# Antibody mutations against a DUF2690 protein

The target is a DUF2690 domain-containing protein from Streptomycetaceae, and the binder is an antibody Fv. Every structure and binding effect described here is computed, not measured.

Target sequence: MPSLTRRLGTTGAVMALAASGLLFGTASPASAAAGCYGPECNGRNPADTSCANDARTIDTTWTQVELRYSPSCRAAWARRVGGINGGTDTLWVENSKGTAYSVDVPSNASGNYFTAMVDDKDLWARACDNLGSDGGYNCTSKY

Starting design: VH: EVQLVESGGGLVQPGGSLRLSCAASGFSVYDYHMHWVRQAPGKGLEWVAATYAEYDDTTYADSVKGRFTISADTSKNTAYLQMNSLRAEDTAVYYCARLPTPIDYDNAYWGQGTLVTVSS VL: DIQMTQSPSSLSASVGDRVTITCRASQSIGIFLAWYQQKPGKAPKLLIYSASRLQSGVPSRFSGSRSGTDFTLTISSLQPEDFATYYCQQYLSGTTFGQGTKVEIK

Computed backbone of the complex, before any changes:
């Protein structure tokens, strides 16, 4: 697979970066994707920000729901990685202010599902699904 | 036992002001989202405002922004709704409530309601 | 803003009938929906939370279900005390009520 690291090293095709502002008024380039910080991250897709670059999994439920956290963004989201989980129909992240985002997970789903981010700056956050005992909530620890 | 008791309703002229109170018992208003929900005569429920005193957080329906202010006094365990620049369409029974939220989802508690009439 | 469209606005039914009431959310709200019953002159009473979870003390003839953004309250065999107005409430992002469904005696 050809290395893409040469694109990070500002090779020939990228040398017009500073002078090519006329095209960049219409869309944000992927290389200019900025992080957000705390409240600015609420509702943003982690894949569209730099927050995913330094994210780590803080905790994982027995149903494989992960609490993802970005230290640089001070933001968190829920992720499920893997195959069909049967019975999970809502995956969400919530913080101590009551901000929450969810994604629907079809009963026969495969692949990766993840939510938008919540602010986790001086707050706690946790990731949950609705597969708890007797149909209750099943959540990670708070971080 | 959880109880919510509203007071302060009454008759007021358009452009006037009124302050509603919601005395809570059985829990601390500091720890929970407190809501005001109104119901015009013969009409449905309309959410008005919420406060979360622990985080000093307030939210309002667009129909009342700039005119109404929700607050809580933790020492008196009471939530308030200050209503200014009242209009005829604000006429309703006003309920204080602790409603389901993503964090606090398996109970709801409502007061008895207090009637606000805005009429010339 | 998340809007909740509740239908029908009213219905007439007899004791023993199966009654269904629907709410549709304008966007995904996951399971974050509650159902309330309200009788004249009284505050609303929580019946169902988390789309399908029955509140303590609520008769088992009440049930809730979800399909995507469509939510249904079902009364399997209507009783005389069930003639009331019913509301859904979303609580994912802020708080929004449906317009209400009045269930009347036929």
């Amino acid at each position: 697979m050809p290395s893409l690291t040469r694109r990070l090293g500002t090779t020939g095709a990228v040398m017009a970066l500073a002078a090519s502002g006329l095209l960049f008024g219409t869309a944000s380039p992927a290389s200019a994707a900025a992080g957000c910080y705390g409240p600015e991250c609420n509702g943003r897709n982690p894949a569209d920000t730099s927050c995913a670059n330094d994210a780590r999994t803080i905790d994982t439920t027995w149903t494989q729901v992960e609490l993802r956290y970005s230290p640089s963004c001070r933001a968190a989201w829920a992720r499920r990685v893997g195959g069909i989980n049967g019975g999970t129909d809502t995956l969400w992240v919530e913080n101590s202010k009551g901000t929450a985002y969810s994604v629907d997970v079809p009963s026969n789903a495969s692949g990766n599902y993840f939510t938008a981010m919540v602010d986790d700056k001086d707050l706690w956050a946790r990731a949950c699904d609705n597969l708890g005992s007797d149909g209750g909530y099943n959540c990670t620890s708070k971080y | 036992e959880v109880q919510l008791v509203e007071s302060g309703g009454g008759l007021v002229q358009p452009g006037g002001s009124l302050r509603l109170s919601c005395a809570a018992s059985g829990f601390s208003v500091y720890d929970y989202h407190m809501h005001w929900v109104r119901q015009a005569p013969g009409k449905g429920l309309e959410w008005v405002a919420a406060t979360y005193a622990e985080y000093d957080d307030t939210t309002y329906a667009d129909s009342v922004k700039g005119r109404f202010t929700i607050s809580a006094d933790t020492s008196k365990n009471t939530a308030y709704l200050q209503m200014n620049s009242l209009r005829a369409e604000d006429t309703a029974v006003y309920y204080c409530a602790r409603l389901p939220t993503p964090i606090d989802y398996d109970n709801a508690y409502w007061g008895q309601g207090t009637l606000v009439t805005v009429s010339s | 803003d998340i809007q909740m469209t509740q239908s029908p606005s009213s219905l007439s039914a007899s004791v023993g009938d199966r009654v269904t009431i629907t709410c549709r959310a304008s966007q995904s709200i996951g399971i974050f929906l509650a159902w309330y019953q309200q009788k004249p002159g009284k505050a609303p009473k929580l019946l169902i939370y988390s789309a399908s979870r029955l509140q303590s003390g609520v008769p088992s003839r009440f049930s809730g279900s979800r399909s995507g953004t469509d939510f249904t309250l079902t009364i399997s065999s209507l009783q005389p005390e069930d003639f009331a107005t019913y509301y859904c409430q979303q609580y994912l992002s802020g708080t929004t009520f449906g317009q209400g469904t009045k269930v009347e005696i036929k």

Numbering runs sequentially along each chain. Antibody residues are marked heavy or light, and all others belong to the target.

At the start, heavy Y52 rests against K97, while heavy Y55 hydrogen-bonds to S96 and packs against S96, K97 and L123. In CDR-H3, heavy P102 meets A100, heavy I103 covers S96, G98 and W124, and heavy Y105 touches Y137. Light I31 and light F32 lean on W92, and light R66 forms a salt bridge with target D104. This design is the first incumbent, the best so far, on which new mutations are made and judged.

## Heavy Y55Q + heavy Y105F + light F32G

What happens when aromatic residues change in CDR-H2, CDR-H3 and CDR-L1?

Result: The modelled interaction gets much weaker, with no reliable pose. Heavy Y55 loses the ring that lay against K97 and L123, light F32 loses its side chain against W92, and heavy Y105 loses its hydroxyl. Any of these could contribute.

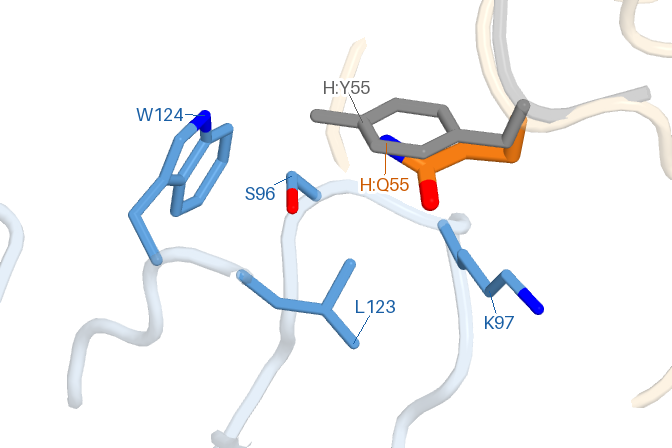
Heavy Y55Q overlaid on the earlier pose near S96, K97 and L123, with the old side chain gray, the new one orange and target residues blue. These views use one predicted model apiece and draw its polar contacts as dashes; the discussion ignores those that don't recur across predictions.

## Heavy Y52L + heavy I103L + light L92I

How do aliphatic replacements fare in CDR-H2, CDR-H3 and CDR-L3?

Result: This design outperforms in silico and becomes the incumbent. The pose shifts, and heavy L103 trades G98 for E94 while keeping S96 and W124. Heavy L52 still meets K97, and light I92 still meets A100. Leucine's branching may fit better beside W124, but no mutation is isolated.

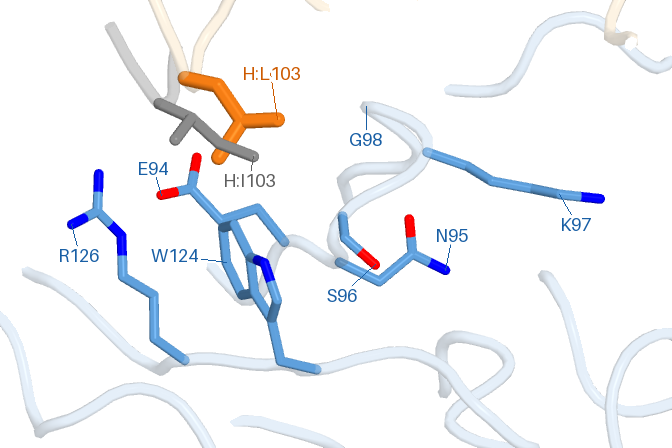
Heavy I103L with E94, S96, G98 and W124.

## Heavy H33Y + heavy L103I + light I31F

What if isoleucine returns to CDR-H3 while CDR-H1 and CDR-L1 take larger rings?

Result: The predicted effect is strongly negative. Heavy Y33 keeps histidine's hydrogen bond to the K97 backbone, heavy I103 keeps leucine's partners, and light F31 adds T90. Heavy L52 loses K97, but the contacts do little to explain so large a drop.

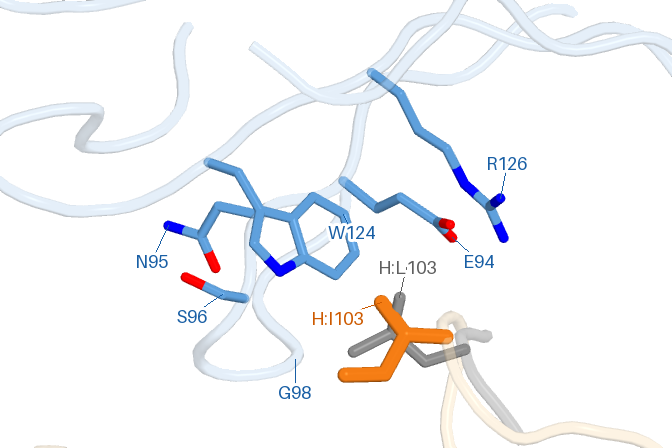
Heavy L103I with E94, S96 and W124.

## Heavy P102Y

What does tyrosine do in place of the CDR-H3 proline?

Result: The design underperforms badly in silico and has no dependable pose. Heavy P102 sat against A100. Its compact ring restricts the backbone, so a bulky replacement may crowd the site or unsettle the loop.

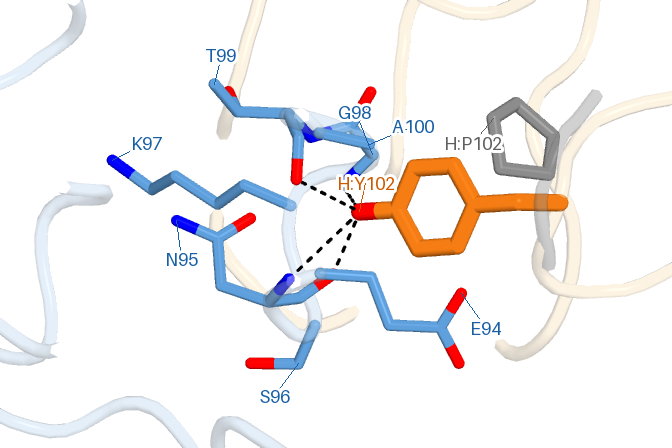
Heavy P102Y with G98, T99 and A100.

## Light F32Y + light S50M + light I92Y + light S93D

How does the interface respond to changes in all three light-chain loops?

Result: Modelled binding weakens sharply, leaving the pose uncertain. Light F32 had packed on W92, light S50 had hydrogen-bonded to Y137, and light I92 had touched A100. Light S93 had no steady partner. Added bulk might be responsible, though the mutations cannot be separated.

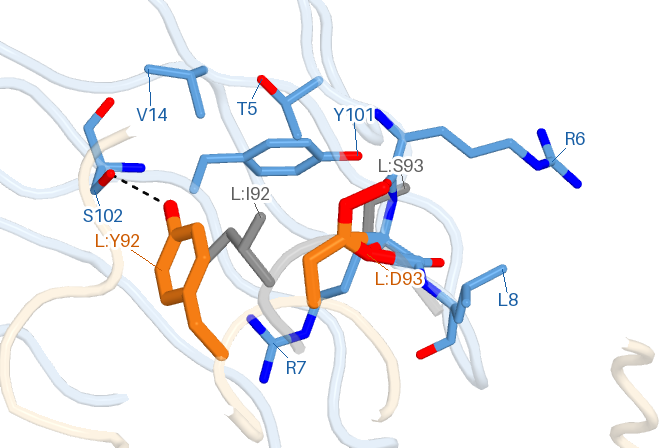
Light I92Y + light S93D with R6, R7, Y101 and S102.

## Heavy L52I + light S28R + light I92V

What follows from two aliphatic swaps and an arginine in CDR-L1?

Result: The predicted effect is large and negative, and no trustworthy pose emerges. Light S28 only grazed target D104, and a salt bridge from the arginine remains speculation. Reshaping heavy L52 against K97, or shortening light I92 against A100, may disturb the packing.

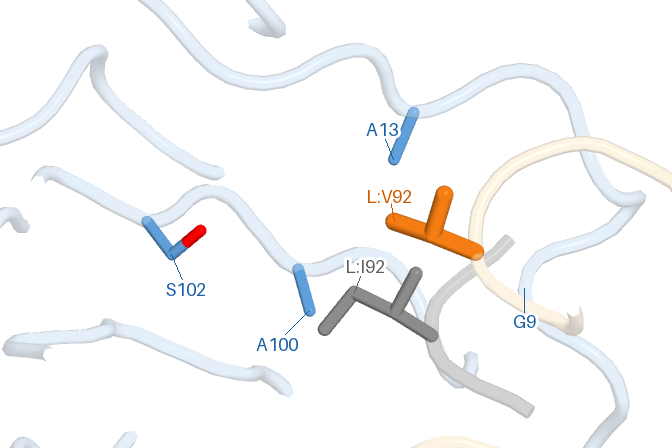
Light I92V with A100 and S102.

## Heavy H33N + light S28D + light S93N

What do small polar replacements do in CDR-H1, CDR-L1 and CDR-L3?

Result: The design falls far behind in silico. The pose moves, and light N93 gains a hydrogen bond to the A100 backbone. However, heavy N33 loses histidine's bond to K97, and light D28 has no steady contact. That aspartate may also be repelled by target D104.

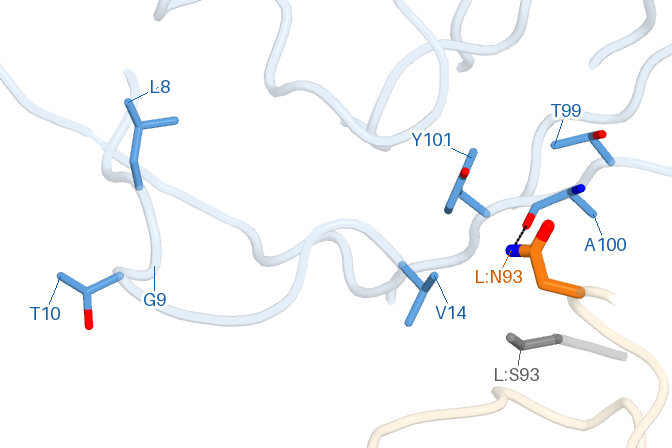
Light S93N with T99, A100 and Y101.

## Light S50F

What happens when a CDR-L2 serine becomes phenylalanine?

Result: The modelled interaction gets stronger, making this the incumbent. Serine's hydrogen bond to Y137 disappears, but the ring packs against both Y137 and W92. Light I31 lets go of Y137, heavy P102 and heavy L103 reach G98, and heavy Y105 gains a hydrogen bond to E94. This lone mutation suggests that the target's aromatic patch favors a ring over a small polar group.

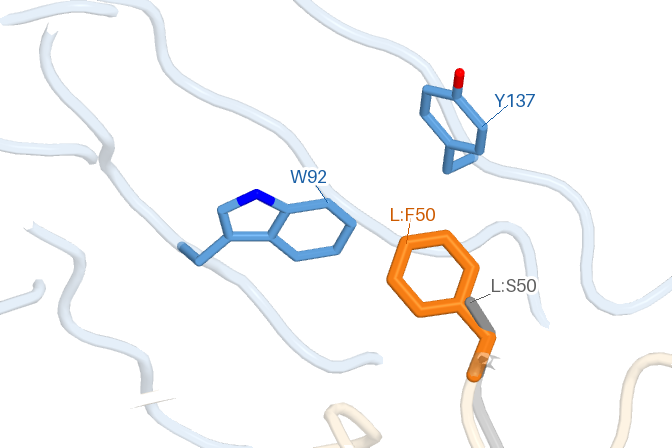
Light S50F with W92 and Y137.

## Heavy D57T + heavy Y105A + light S28Y + light F50L

What if CDR-H3 and CDR-L2 each give up a ring, alongside changes in CDR-H2 and CDR-L1?

Result: The predicted effect is heavily negative, with no settled pose. Alanine cannot reproduce heavy Y105's packing on W92, E94 and Y137 or its hydrogen bonds to E94 and R126. Leucine also lacks light F50's flat face. These look likelier causes than the changes at heavy D57 and light S28, which had little or no contact.

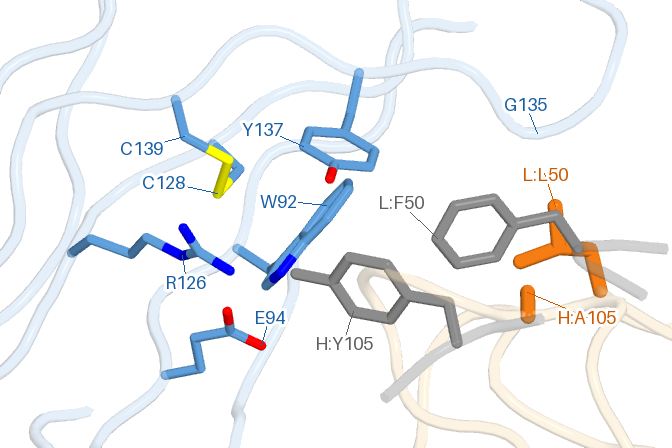
Heavy Y105A + light F50L with W92, E94, R126 and Y137.

## Heavy L52I + heavy D57L + light I31S

How do two CDR-H2 swaps combine with a serine in CDR-L1?

Result: The design underperforms by a wide margin in silico, and its placement is unreliable. Heavy L52 had packed on K97, which heavy D57 only brushed. Serine removes the nonpolar bulk that light I31 set against T90 and N130. Both designs containing heavy L52I fare poorly, but neither tests it alone.

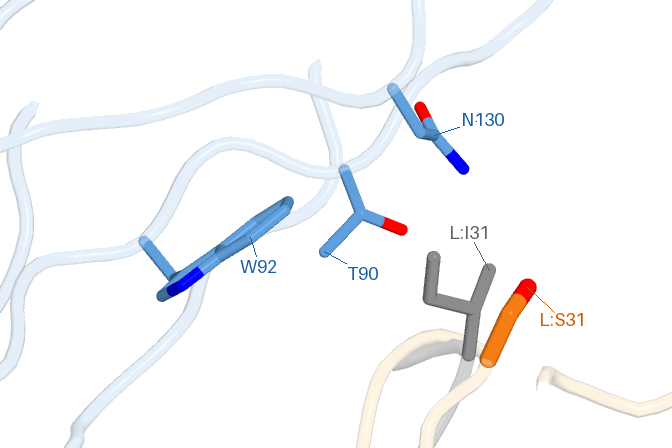
Light I31S with T90, W92 and N130.

## Heavy Y55W + light I31F + light F50I

What comes of larger side chains in CDR-H2 and CDR-L1, with isoleucine in CDR-L2?

Result: The modelled interaction becomes far weaker. Heavy W55 keeps its packing partners but loses the S96 hydrogen bond. Light F31 spreads onto W92 and Y137, while light I50 leaves W92 and scarcely reaches Y137. Heavy Y105 loses E94, and heavy P102 loses G98. A ring at light 31 apparently cannot make up for these losses.

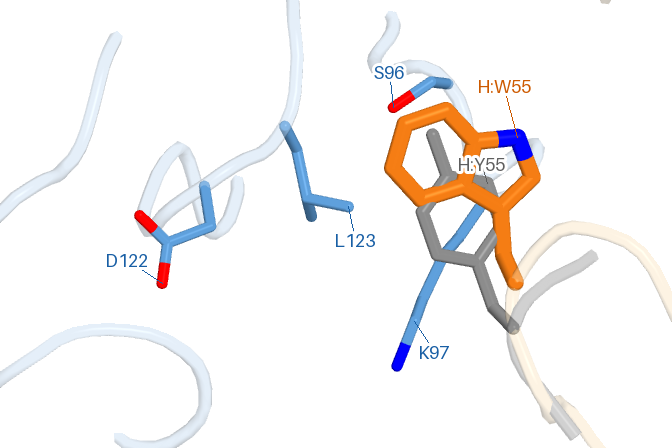
Heavy Y55W with S96, K97 and L123.

## Heavy E54R + heavy D104N + light I31V + light A51S

What happens when CDR-H2 and CDR-H3 each shed an acid, alongside small changes in CDR-L1 and CDR-L2?

Result: The predicted effect is positive, and this design takes over as incumbent. Light V31 keeps T90 and N130 and adds a hydrogen bond from its own backbone to T90, perhaps because valine permits a closer approach. The other three positions have no steady contact before or after. Charge or loop shape could matter too, so the credit cannot be assigned.

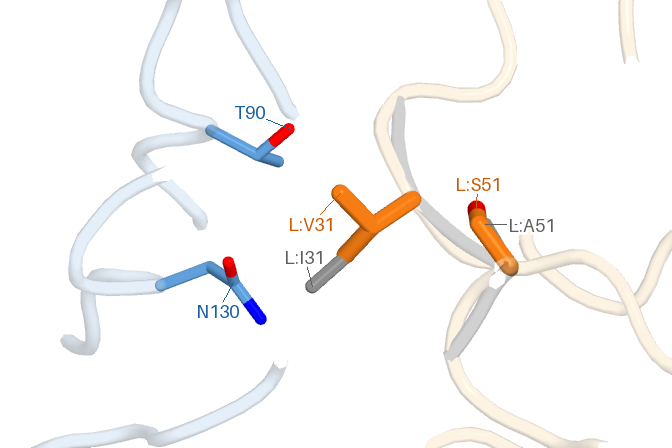
Light I31V + light A51S near T90 and N130, with the old binder overlaid on the new pose.

## Heavy Y55N + heavy P102L + heavy L103H

How does the design respond to one CDR-H2 change and two neighboring CDR-H3 changes?

Result: Modelled binding is much weaker, and no convincing pose remains. Asparagine removes heavy Y55's ring from K97 and L123. Leucine replaces the rigid proline over G98 and A100, and histidine brings polarity where heavy L103 packed along E94 to S96, G98 and W124. Each is a plausible cause.

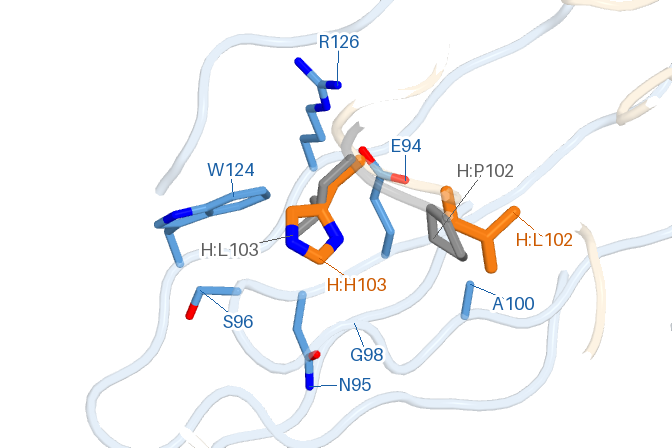
Heavy L103H + heavy P102L with E94, S96, A100 and W124.

## Heavy Y55D + heavy Y105R + light G30R

What do charged residues do in CDR-H2, CDR-H3 and CDR-L1?

Result: The design trails far behind in silico, with an unresolved pose. Both tyrosines lose their rings, and heavy R105 might be repelled by R126 despite the nearby E94. Light G30 only skimmed T90, S102 and target D104, where arginine may lack room.

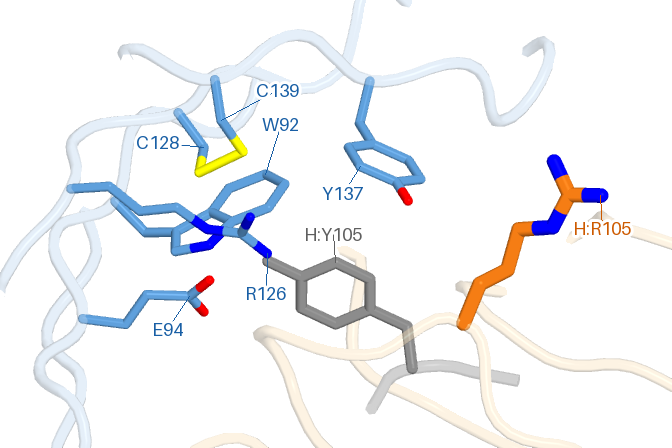
Heavy Y105R overlaid on the earlier pose near W92, E94, R126 and Y137.

## Light F32I

What changes when isoleucine replaces the CDR-L1 phenylalanine?

Result: The predicted effect is steeply negative. Light I32 still touches W92, but heavy Y105 loses W92 and its E94 hydrogen bond, gaining one to Y137 instead. Heavy P102 loses G98. The phenyl ring therefore seems to help position CDR-H3 as well as contact the target.

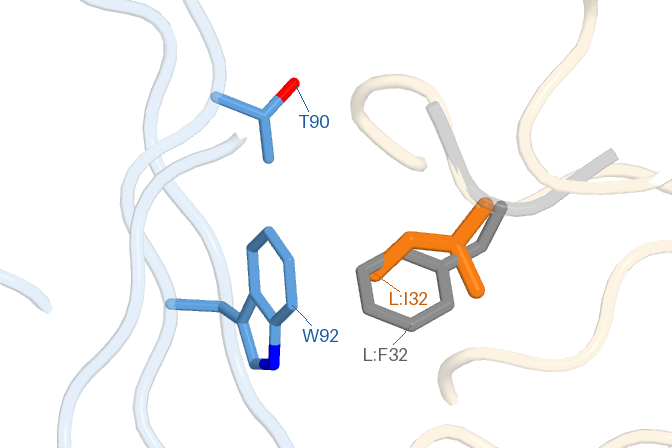
Light F32I with T90 and W92.

## Light Q27H

What does histidine do at this CDR-L1 position?

Result: The modelled interaction is essentially unchanged, so the incumbent stays. Neither side chain holds a steady target contact, which probably explains the indifference.

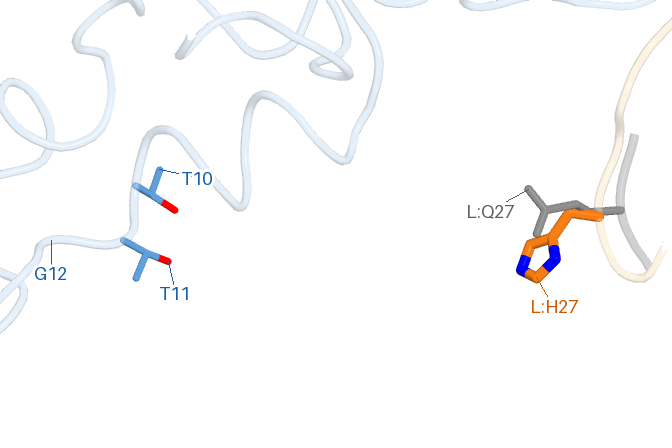
Light Q27H with T10, T11 and G12.

## The best design

The overall best carries heavy Y52L + E54R + I103L + D104N and light I31V + S50F + A51S + L92I. It far outperforms the start in silico, and its interface is predicted with confidence.

Final design: VH: EVQLVESGGGLVQPGGSLRLSCAASGFSVYDYHMHWVRQAPGKGLEWVAATLARYDDTTYADSVKGRFTISADTSKNTAYLQMNSLRAEDTAVYYCARLPTPLNYDNAYWGQGTLVTVSS VL: DIQMTQSPSSLSASVGDRVTITCRASQSIGVFLAWYQQKPGKAPKLLIYFSSRLQSGVPSRFSGSRSGTDFTLTISSLQPEDFATYYCQQYISGTTFGQGTKVEIK

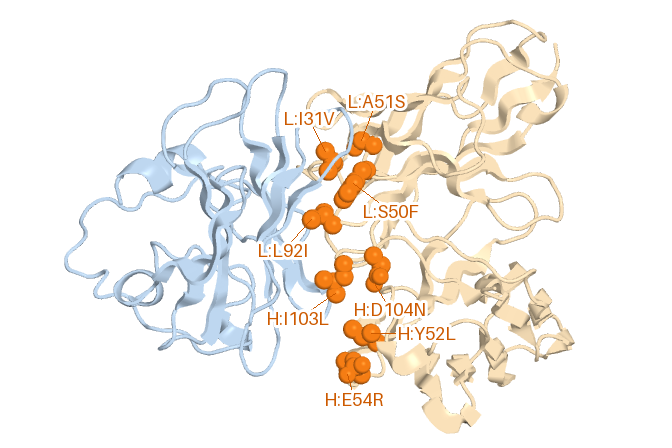
The final complex, with the target pale blue, the binder pale orange and side chains that differ from the start as orange spheres.

## What does this target want from a binder?

The predictions favor aromatic rings against W92 and Y137. Phenylalanine at light 32 and light 50 has direct support from single mutations, while tyrosine at heavy 105 adds hydrogen bonds to E94 and R126.

Along target E94 to A100, they favor proline at heavy 102. With less certainty, since these changed only in groups, they favor leucine at heavy 52 and 103, histidine at heavy 33, tyrosine at heavy 55 and isoleucine at light 92. Light V31 offers compact packing at T90 and N130. Light R53 bonds to the G135 backbone and framework light R66 pairs with target D104, though neither is tested by mutation.

The predictions argue against stripping the central rings or putting bulk at heavy 102. Designs with charges in place of the interface tyrosines, or phenylalanine at light 31, also fare poorly in silico, always alongside other mutations.